Target, a death-on-curing family toxin from a Negativicutes type II toxin-antitoxin system: MNYITLAMALEKHEYIIQVSGGLHGIVPDNQQHLESLLLFVQDDVYYPSFIEKLAFLTYMITKDHIFIDGNKRTAIAIGAYFMAINDYDDLIPRYMAEMENYVVWAMENRINRDDLIEKIGFIILDVEETEEFTLRIINKISDN

Starting nanobody, numbered sequentially rather than by an antibody scheme: EVQLVESGGGLVQAGGSLRLSCVASGITISNNPMAWYRQPPGNERDWVATIRGDSTKYADSVKGRFTVSRDNAKNTLYLQMNSLEPEDTATYYCWDFDAFIWGQGTLVTVSS

Predicted starting complex, target first:
Amino acid sequence: MNYITLAMALEKHEYIIQVSGGLHGIVPDNQQHLESLLLFVQDDVYYPSFIEKLAFLTYMITKDHIFIDGNKRTAIAIGAYFMAINDYDDLIPRYMAEMENYVVWAMENRINRDDLIEKIGFIILDVEETEEFTLRIINKISDN
Amino acid sequence: EVQLVESGGGLVQAGGSLRLSCVASGITISNNPMAWYRQPPGNERDWVATIRGDSTKYADSVKGRFTVSRDNAKNTLYLQMNSLEPEDTATYYCWDFDAFIWGQGTLVTVSS
Repeated sequence: MNYITLAMALEKHEYIIQVSGGLHGIVPDNQQHLESLLLFVQDDVYYPSFIEKLAFLTYMITKDHIFIDGNKRTAIAIGAYFMAINDYDDLIPRYMAEMENYVVWAMENRINRDDLIEKIGFIILDVEETEEFTLRIINKISDN
Repeated sequence: EVQLVESGGGLVQAGGSLRLSCVASGITISNNPMAWYRQPPGNERDWVATIRGDSTKYADSVKGRFTVSRDNAKNTLYLQMNSLEPEDTATYYCWDFDAFIWGQGTLVTVSS
């Protein structure tokens, strides 16, 4: 399994800001936190599958306010690149499309990491969501 | 403004060849991981080929028939398509993994 390096993650964020706008840079002290996330995800005891590793990166980069701006977009970009370097190229369009809302809901505390693991499971296995999962997510996002 | 613009699509008979181009502007694609995807009419977008540095990889359906390459001096990604089949009919999109953008697509129609 091939992993995202700190250099790759920082470079990806810079390209995202360059293309889409926003404030450059990483929140003070969060470069060490990002580096720790990128090392910790490699531990097969805590993250035994590609699904769990991808969900961890997507969720934590979104939630932990790593960058001054563009955390949601950068989380998806890093996740897509992680898929590419691990030969999941054919599933990247589905991942990008379906994560747009999920990273917002994670940021707003409407869904948790287990929900994202399950969702990414459907994407990586390339299957439809179960009705149970869909109804659970609808209930979680409907409290407006 | 950052853009990718695909060209070279058109109508071709089965067994024929086409070369697609994707010209980048507003960014330099030198070592960027880049890919070709295609969307057959009425279907989802399918992966075709990826280039990363000097490494290339292909979907099984196009191996031996399609070749991805790039010319850094022209800031251009290419897809050489040989032995085209009706099943290759699609809109072909260029993707840049670093810039996280799609091109607008170029239509390839393969007639039998």

The target's site is mostly helical. It combines hydrophobic surface, including Y15, I16, V19, I76, Y81 and M96, with the charges of E11, K12, D87 and D89. Every structure here, like every gain, loss or tie, is a computational estimate rather than a measurement. Each trial mutates the reference, the best design so far.

## Trial 1: F97Y+F100I

Would you rate F97Y+F100I as positive, negative or null for affinity?

Prediction: Negative, most likely. In the binder's CDR3, F97 rests against target Y81, A84 and I92, and F100 against target I16, I76, A77 and M96. The variant cannot be placed reliably. Either the added hydroxyl or the lost ring may disturb this packing.

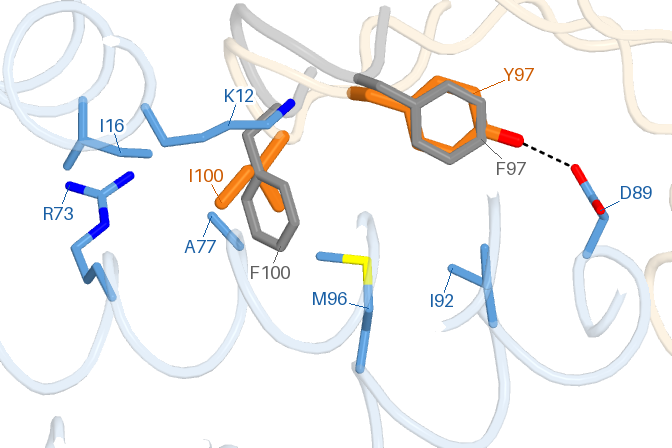
F97Y+F100I near target K12, I16, I92 and M96, with old side chains gray, new ones orange and target residues blue. Each close-up shows one of several predicted models, with close polar atoms joined by dashes; the text follows the consensus of the predictions, so the two can differ.

## Trial 2: F97L+F100W

What does F97L+F100W do to target engagement?

Prediction: Probably weaker engagement. Both positions stay hydrophobic, yet the pose becomes uncertain. Tryptophan may be too bulky beside target I16 and A77, though this pair cannot separate the two mutations.

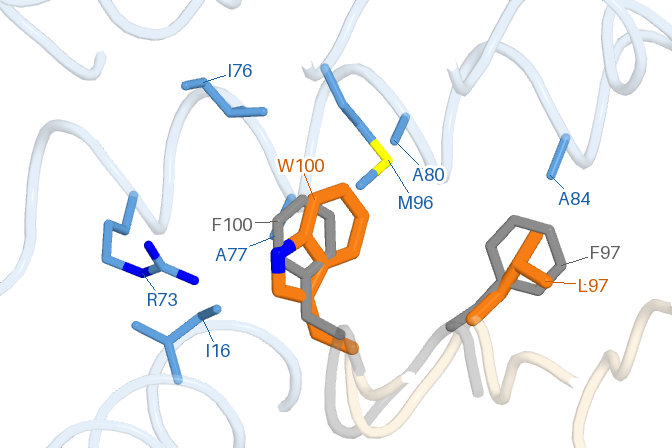
F97L+F100W near target I16, A77, A84 and M96.

## Trial 3: K57L+F100W

How does K57L+F100W affect recognition of the target?

Prediction: Recognition suffers badly. K57, in the binder's CDR2, forms salt bridges with target D87 and D89 and a hydrogen bond to the target's A84 backbone. Leucine can do neither, which plausibly compounds any crowding at binder position 100. No dependable pose emerges.

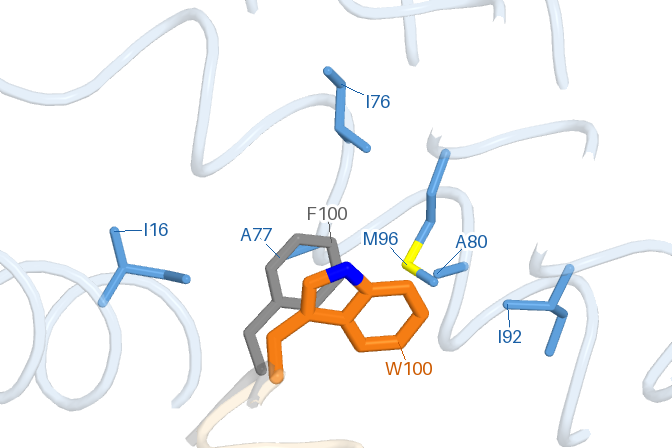
F100W, overlaid on the reference pose, near target I16, I76 and M96.

## Trial 4: A99W

Would A99W be worth keeping for binding purposes?

Prediction: Not especially; binding barely changes, and the reference stays. Binder A99 only grazes target Y15 and V19, whereas tryptophan lies against both and Q18. Binder V2 loses its contact with target V19, perhaps offsetting the gain.

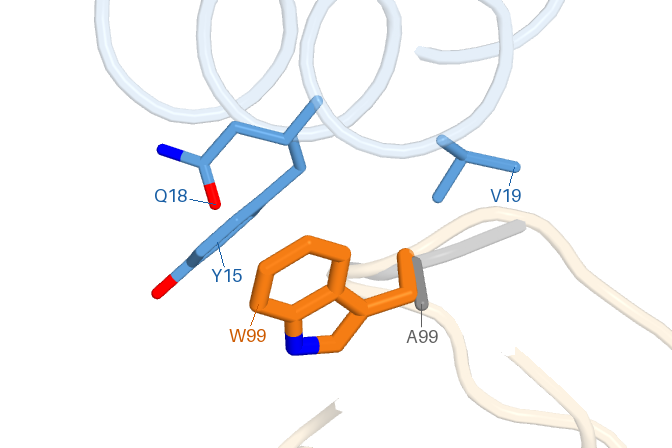
A99W beside target Y15, Q18 and V19.

## Trial 5: F97D+F100W

Does F97D+F100W leave affinity intact?

Prediction: No, affinity drops sharply, with no trustworthy pose. Only binder position 97 differs from trial 2, so aspartate appears worse there than leucine. Burying a charge against target Y81 and I92 is the likely cost.

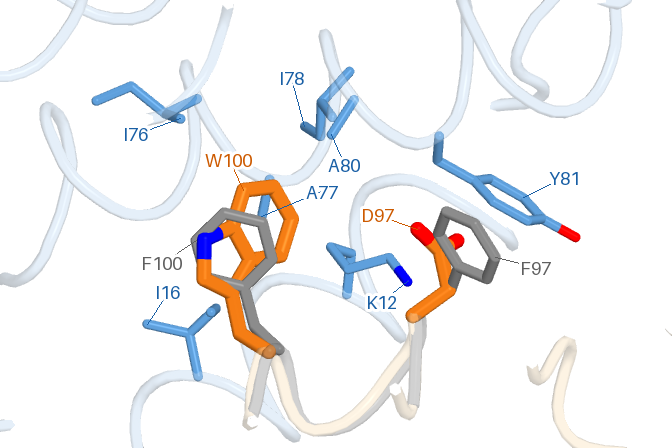
F97D+F100W, overlaid on the reference pose, near target K12, I16 and Y81.

## Trial 6: F97L+A99W

Is F97L+A99W predicted to strengthen or weaken binding?

Prediction: It strengthens binding and becomes the reference. Binder L97 still touches target Y81 but gives up A84, I92 and a backbone hydrogen bond to K12. Binder W99 covers target Y15, Q18 and V19, and binder F100 gains target A80. Since A99W alone is neutral, leucine helps, at least alongside tryptophan. Its own contacts do not explain why; perhaps it lets the loop settle better.

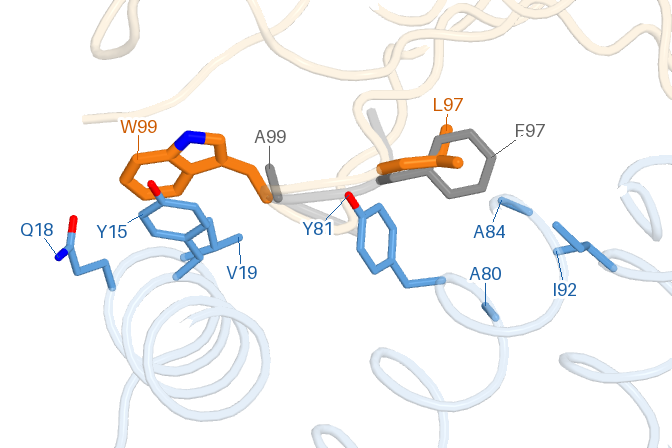
F97L+A99W beside target Y15, Q18, V19 and Y81.

## Trial 7: T50N+K57N

Is T50N+K57N positive, negative or null for affinity?

Prediction: Strongly negative, most likely. Binder T50 hydrogen-bonds to target D89, joining binder K57 at the acidic patch. Asparagines are polar but uncharged, so lost salt bridges may be responsible, although the variant's placement is unclear.

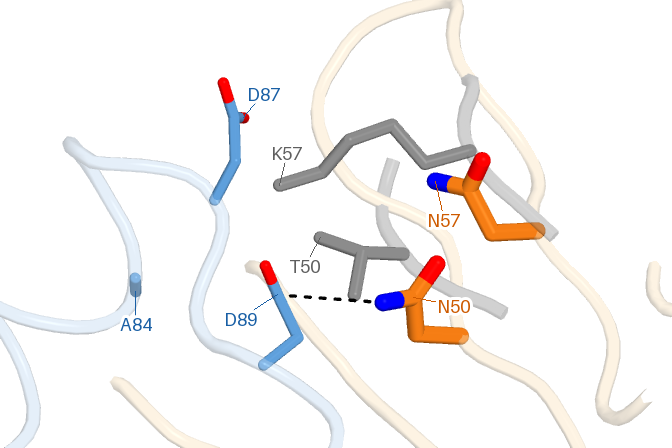
T50N+K57N near target A84, D87 and D89.

## Trial 8: W95I+D98M

What consequence does W95I+D98M have for engagement?

Prediction: Probably much weaker engagement. Binder W95 lies against target I92 and M96. Binder D98 pairs with target K12 and touches Y15, despite the like charge of nearby E11. The mutations remove a broad ring and a salt bridge; with the pose unresolved, either could matter.

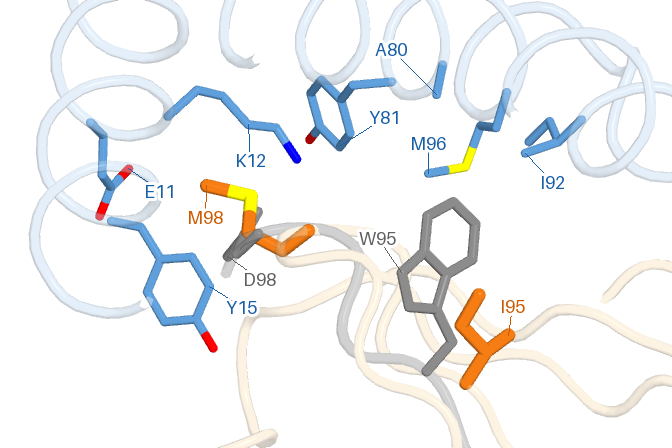
W95I+D98M near target E11, K12, I92 and M96.

## Trial 9: T50K+W95V

Can you work out how T50K+W95V affects recognition?

Prediction: Recognition suffers greatly, and no convincing pose remains. Lysine might seem suited to target D89, but it may be too long to replace threonine's hydrogen bond. Valine, meanwhile, offers target M96 far less surface than tryptophan.

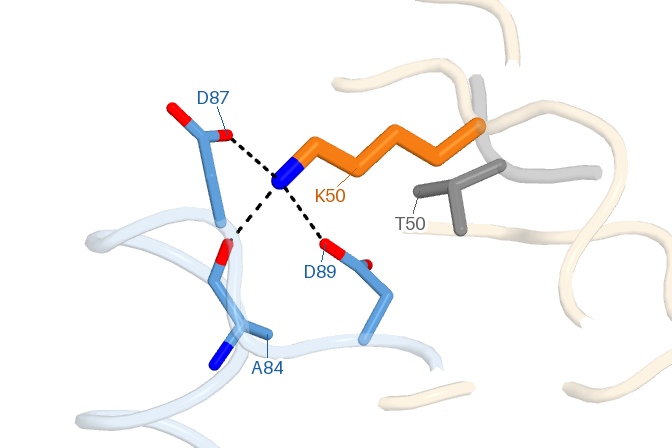
T50K near target A84, D87 and D89.

## Trial 10: N32D+R52M

If N32D+R52M were adopted, would it be worth keeping?

Prediction: Yes, binding improves, and both mutations enter the reference. In the binder's CDR2, R52 touches target I85 and hydrogen-bonds to the A84 backbone; methionine nestles against both, perhaps suiting their nonpolar side chains. Binder position 32, in CDR1, has no persistent contact before or after. Neither mutation can claim the credit alone.

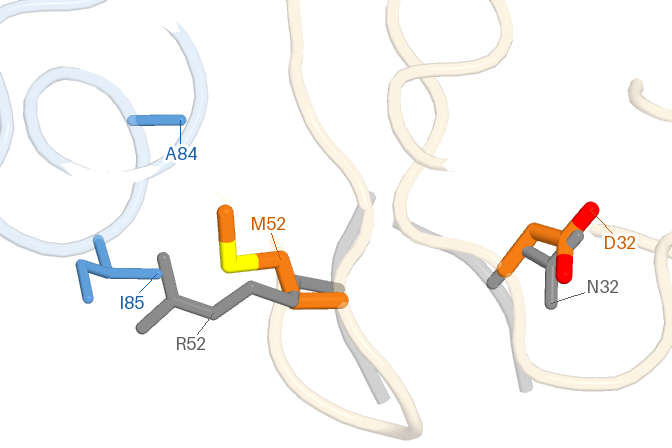
N32D+R52M with target A84 and I85.

## Trial 11: K57R+D98S

Does affinity stay intact with K57R+D98S?

Prediction: No, it falls steeply. Arginine keeps the charge facing target D87 and D89 but changes its geometry, while serine cannot form the salt bridge to target K12. The pose is too uncertain to tell these explanations apart.

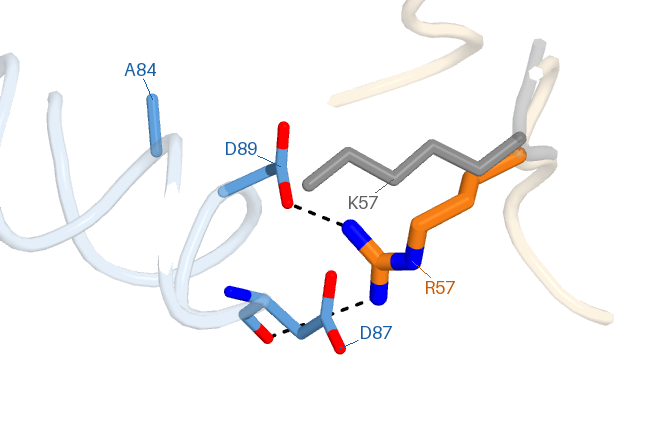
K57R near target A84, D87 and D89.

## Trial 12: P33L

Should P33L strengthen or weaken binding?

Prediction: It strengthens binding greatly and joins the reference. In the binder's CDR1, proline touches target Y81, while leucine reaches both Y81 and A84, plausibly filling this hydrophobic surface better. Other contacts shift too: binder W95 trades target I92 for P93, binder F100 gains target R73, and binder M52 leaves target A84 and I85.

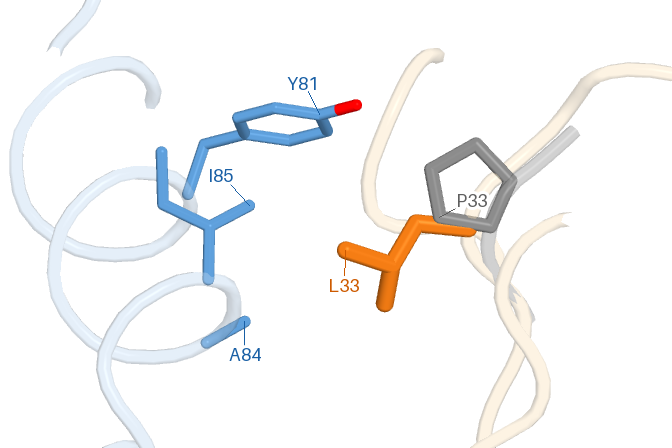
P33L beside target Y81, A84 and I85.

## Trial 13: I101H

How would you rate I101H for affinity: positive, negative or null?

Prediction: Very negative, most likely. Binder I101 leans on target V19, whereas histidine finds no lasting partner. The binder's framework residues R45 and W102 also lose target P93 and M96, respectively. Despite some new contacts elsewhere, a polar ring seems a poor substitute for aliphatic packing.

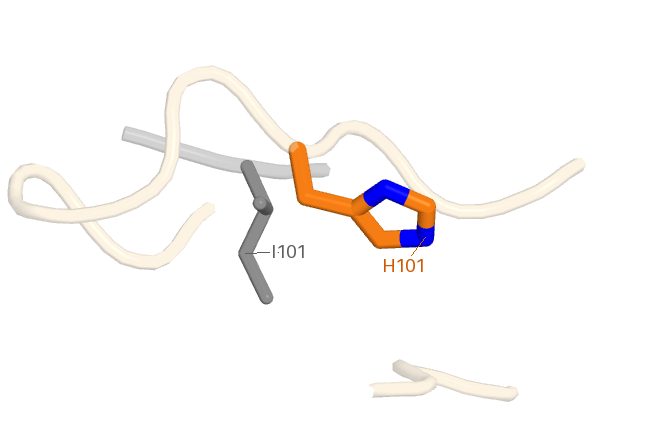
I101H, with the reference overlaid on the new pose and no target residue close enough to draw.

## Trial 14: F100E

What do you expect F100E to do to engagement?

Prediction: Probably far weaker engagement. The binder's phenylalanine contacts target I16, R73, I76, A77 and M96; glutamate retains only M96. Binder I101 also loses target V19. A carboxylate apparently suits this largely nonpolar patch poorly, and gains elsewhere, including a hydrogen bond from binder D32 to target Y15, do not compensate.

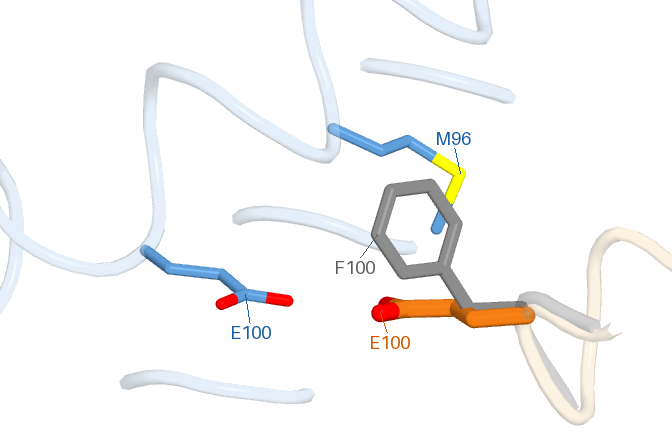
Binder F100E, with the reference overlaid on the new pose, near target M96 and the target's own E100.

## Trial 15: T50W+D98N

What happens to recognition with T50W+D98N?

Prediction: Recognition suffers severely, leaving the pose in doubt. Tryptophan may crowd target D89, where threonine fits. Asparagine keeps aspartate's shape and should ease repulsion from target E11, but sacrifices the salt bridge to K12.

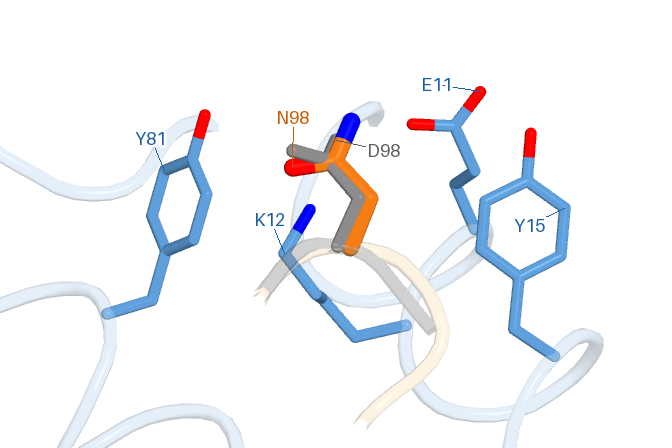
D98N, overlaid on the reference pose, near target E11, K12, Y15 and Y81.

## Trial 16: L97F+W99A

Would L97F+W99A be worth adopting for binding?

Prediction: No, binding declines steeply. Binder L97 only brushes the target by now, and phenylalanine restores packing against target Y81, A84 and I92. However, alanine surrenders most contact with target Y15, Q18 and V19, and binder L33 loses target A84. Binder F97 and L33 may compete for space, though this reversal tests only the pair.

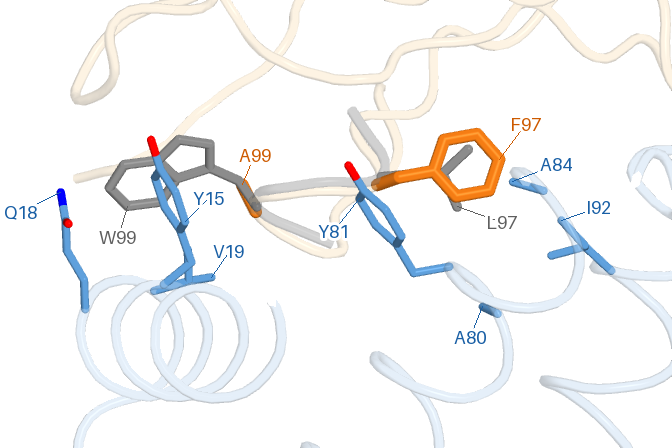
L97F+W99A beside target Y15, V19, Y81 and A84.

## Trial 17: K57I+D98I

Does K57I+D98I leave the binder's affinity intact?

Prediction: No, affinity drops heavily, and the binder has no clear placement. Isoleucines cannot replace the salt bridges to target D87, D89 and K12, suggesting that these patches need complementary charge.

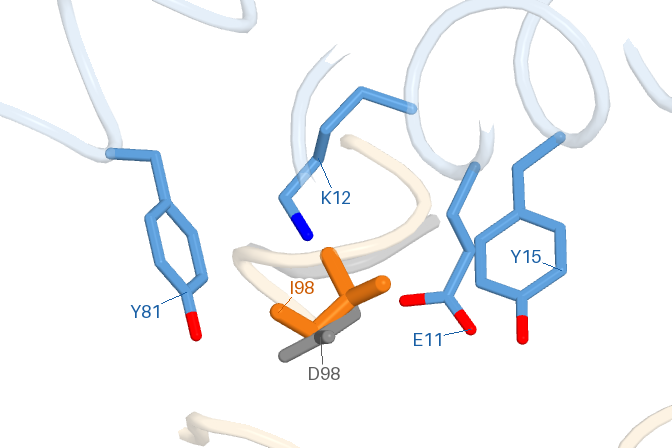
D98I, overlaid on the reference pose, near target E11, K12, Y15 and Y81.

## What the target wants

The best design carries N32D+P33L+R52M+F97L+A99W. Its modelled interface is confident, and it is predicted to bind far better than the start.

Final sequence: EVQLVESGGGLVQAGGSLRLSCVASGITISNDLMAWYRQPPGNERDWVATIMGDSTKYADSVKGRFTVSRDNAKNTLYLQMNSLEPEDTATYYCWDLDWFIWGQGTLVTVSS

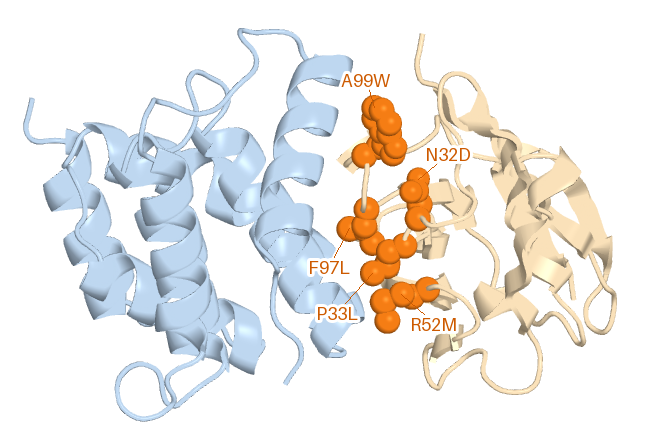
The final complex, with the target pale blue, the binder pale orange and mutated side chains as orange spheres.

The predictions favor well-fitted hydrophobic side chains against the target's helices. Single mutations give the clearest evidence: binder L33 against target Y81 and A84, binder F100 against the patch around target I16, I76 and M96, and binder I101 against target V19. The binder's L97 and W99 are favored together, with the tryptophan covering target Y15, Q18 and V19. Its D32 and M52 also help as a pair, although neither holds a steady contact in the final complex.

With less certainty, because they change only in double mutants, the predictions favor keeping the binder's small polar T50 and positive K57 at the target's acidic patch, its negative D98 beside target K12, and its broad W95 on target P93 and M96. They disfavor stripping those charges, introducing glutamate at binder position 100 or histidine at 101, and probably placing aspartate at 97 or tryptophan at 100.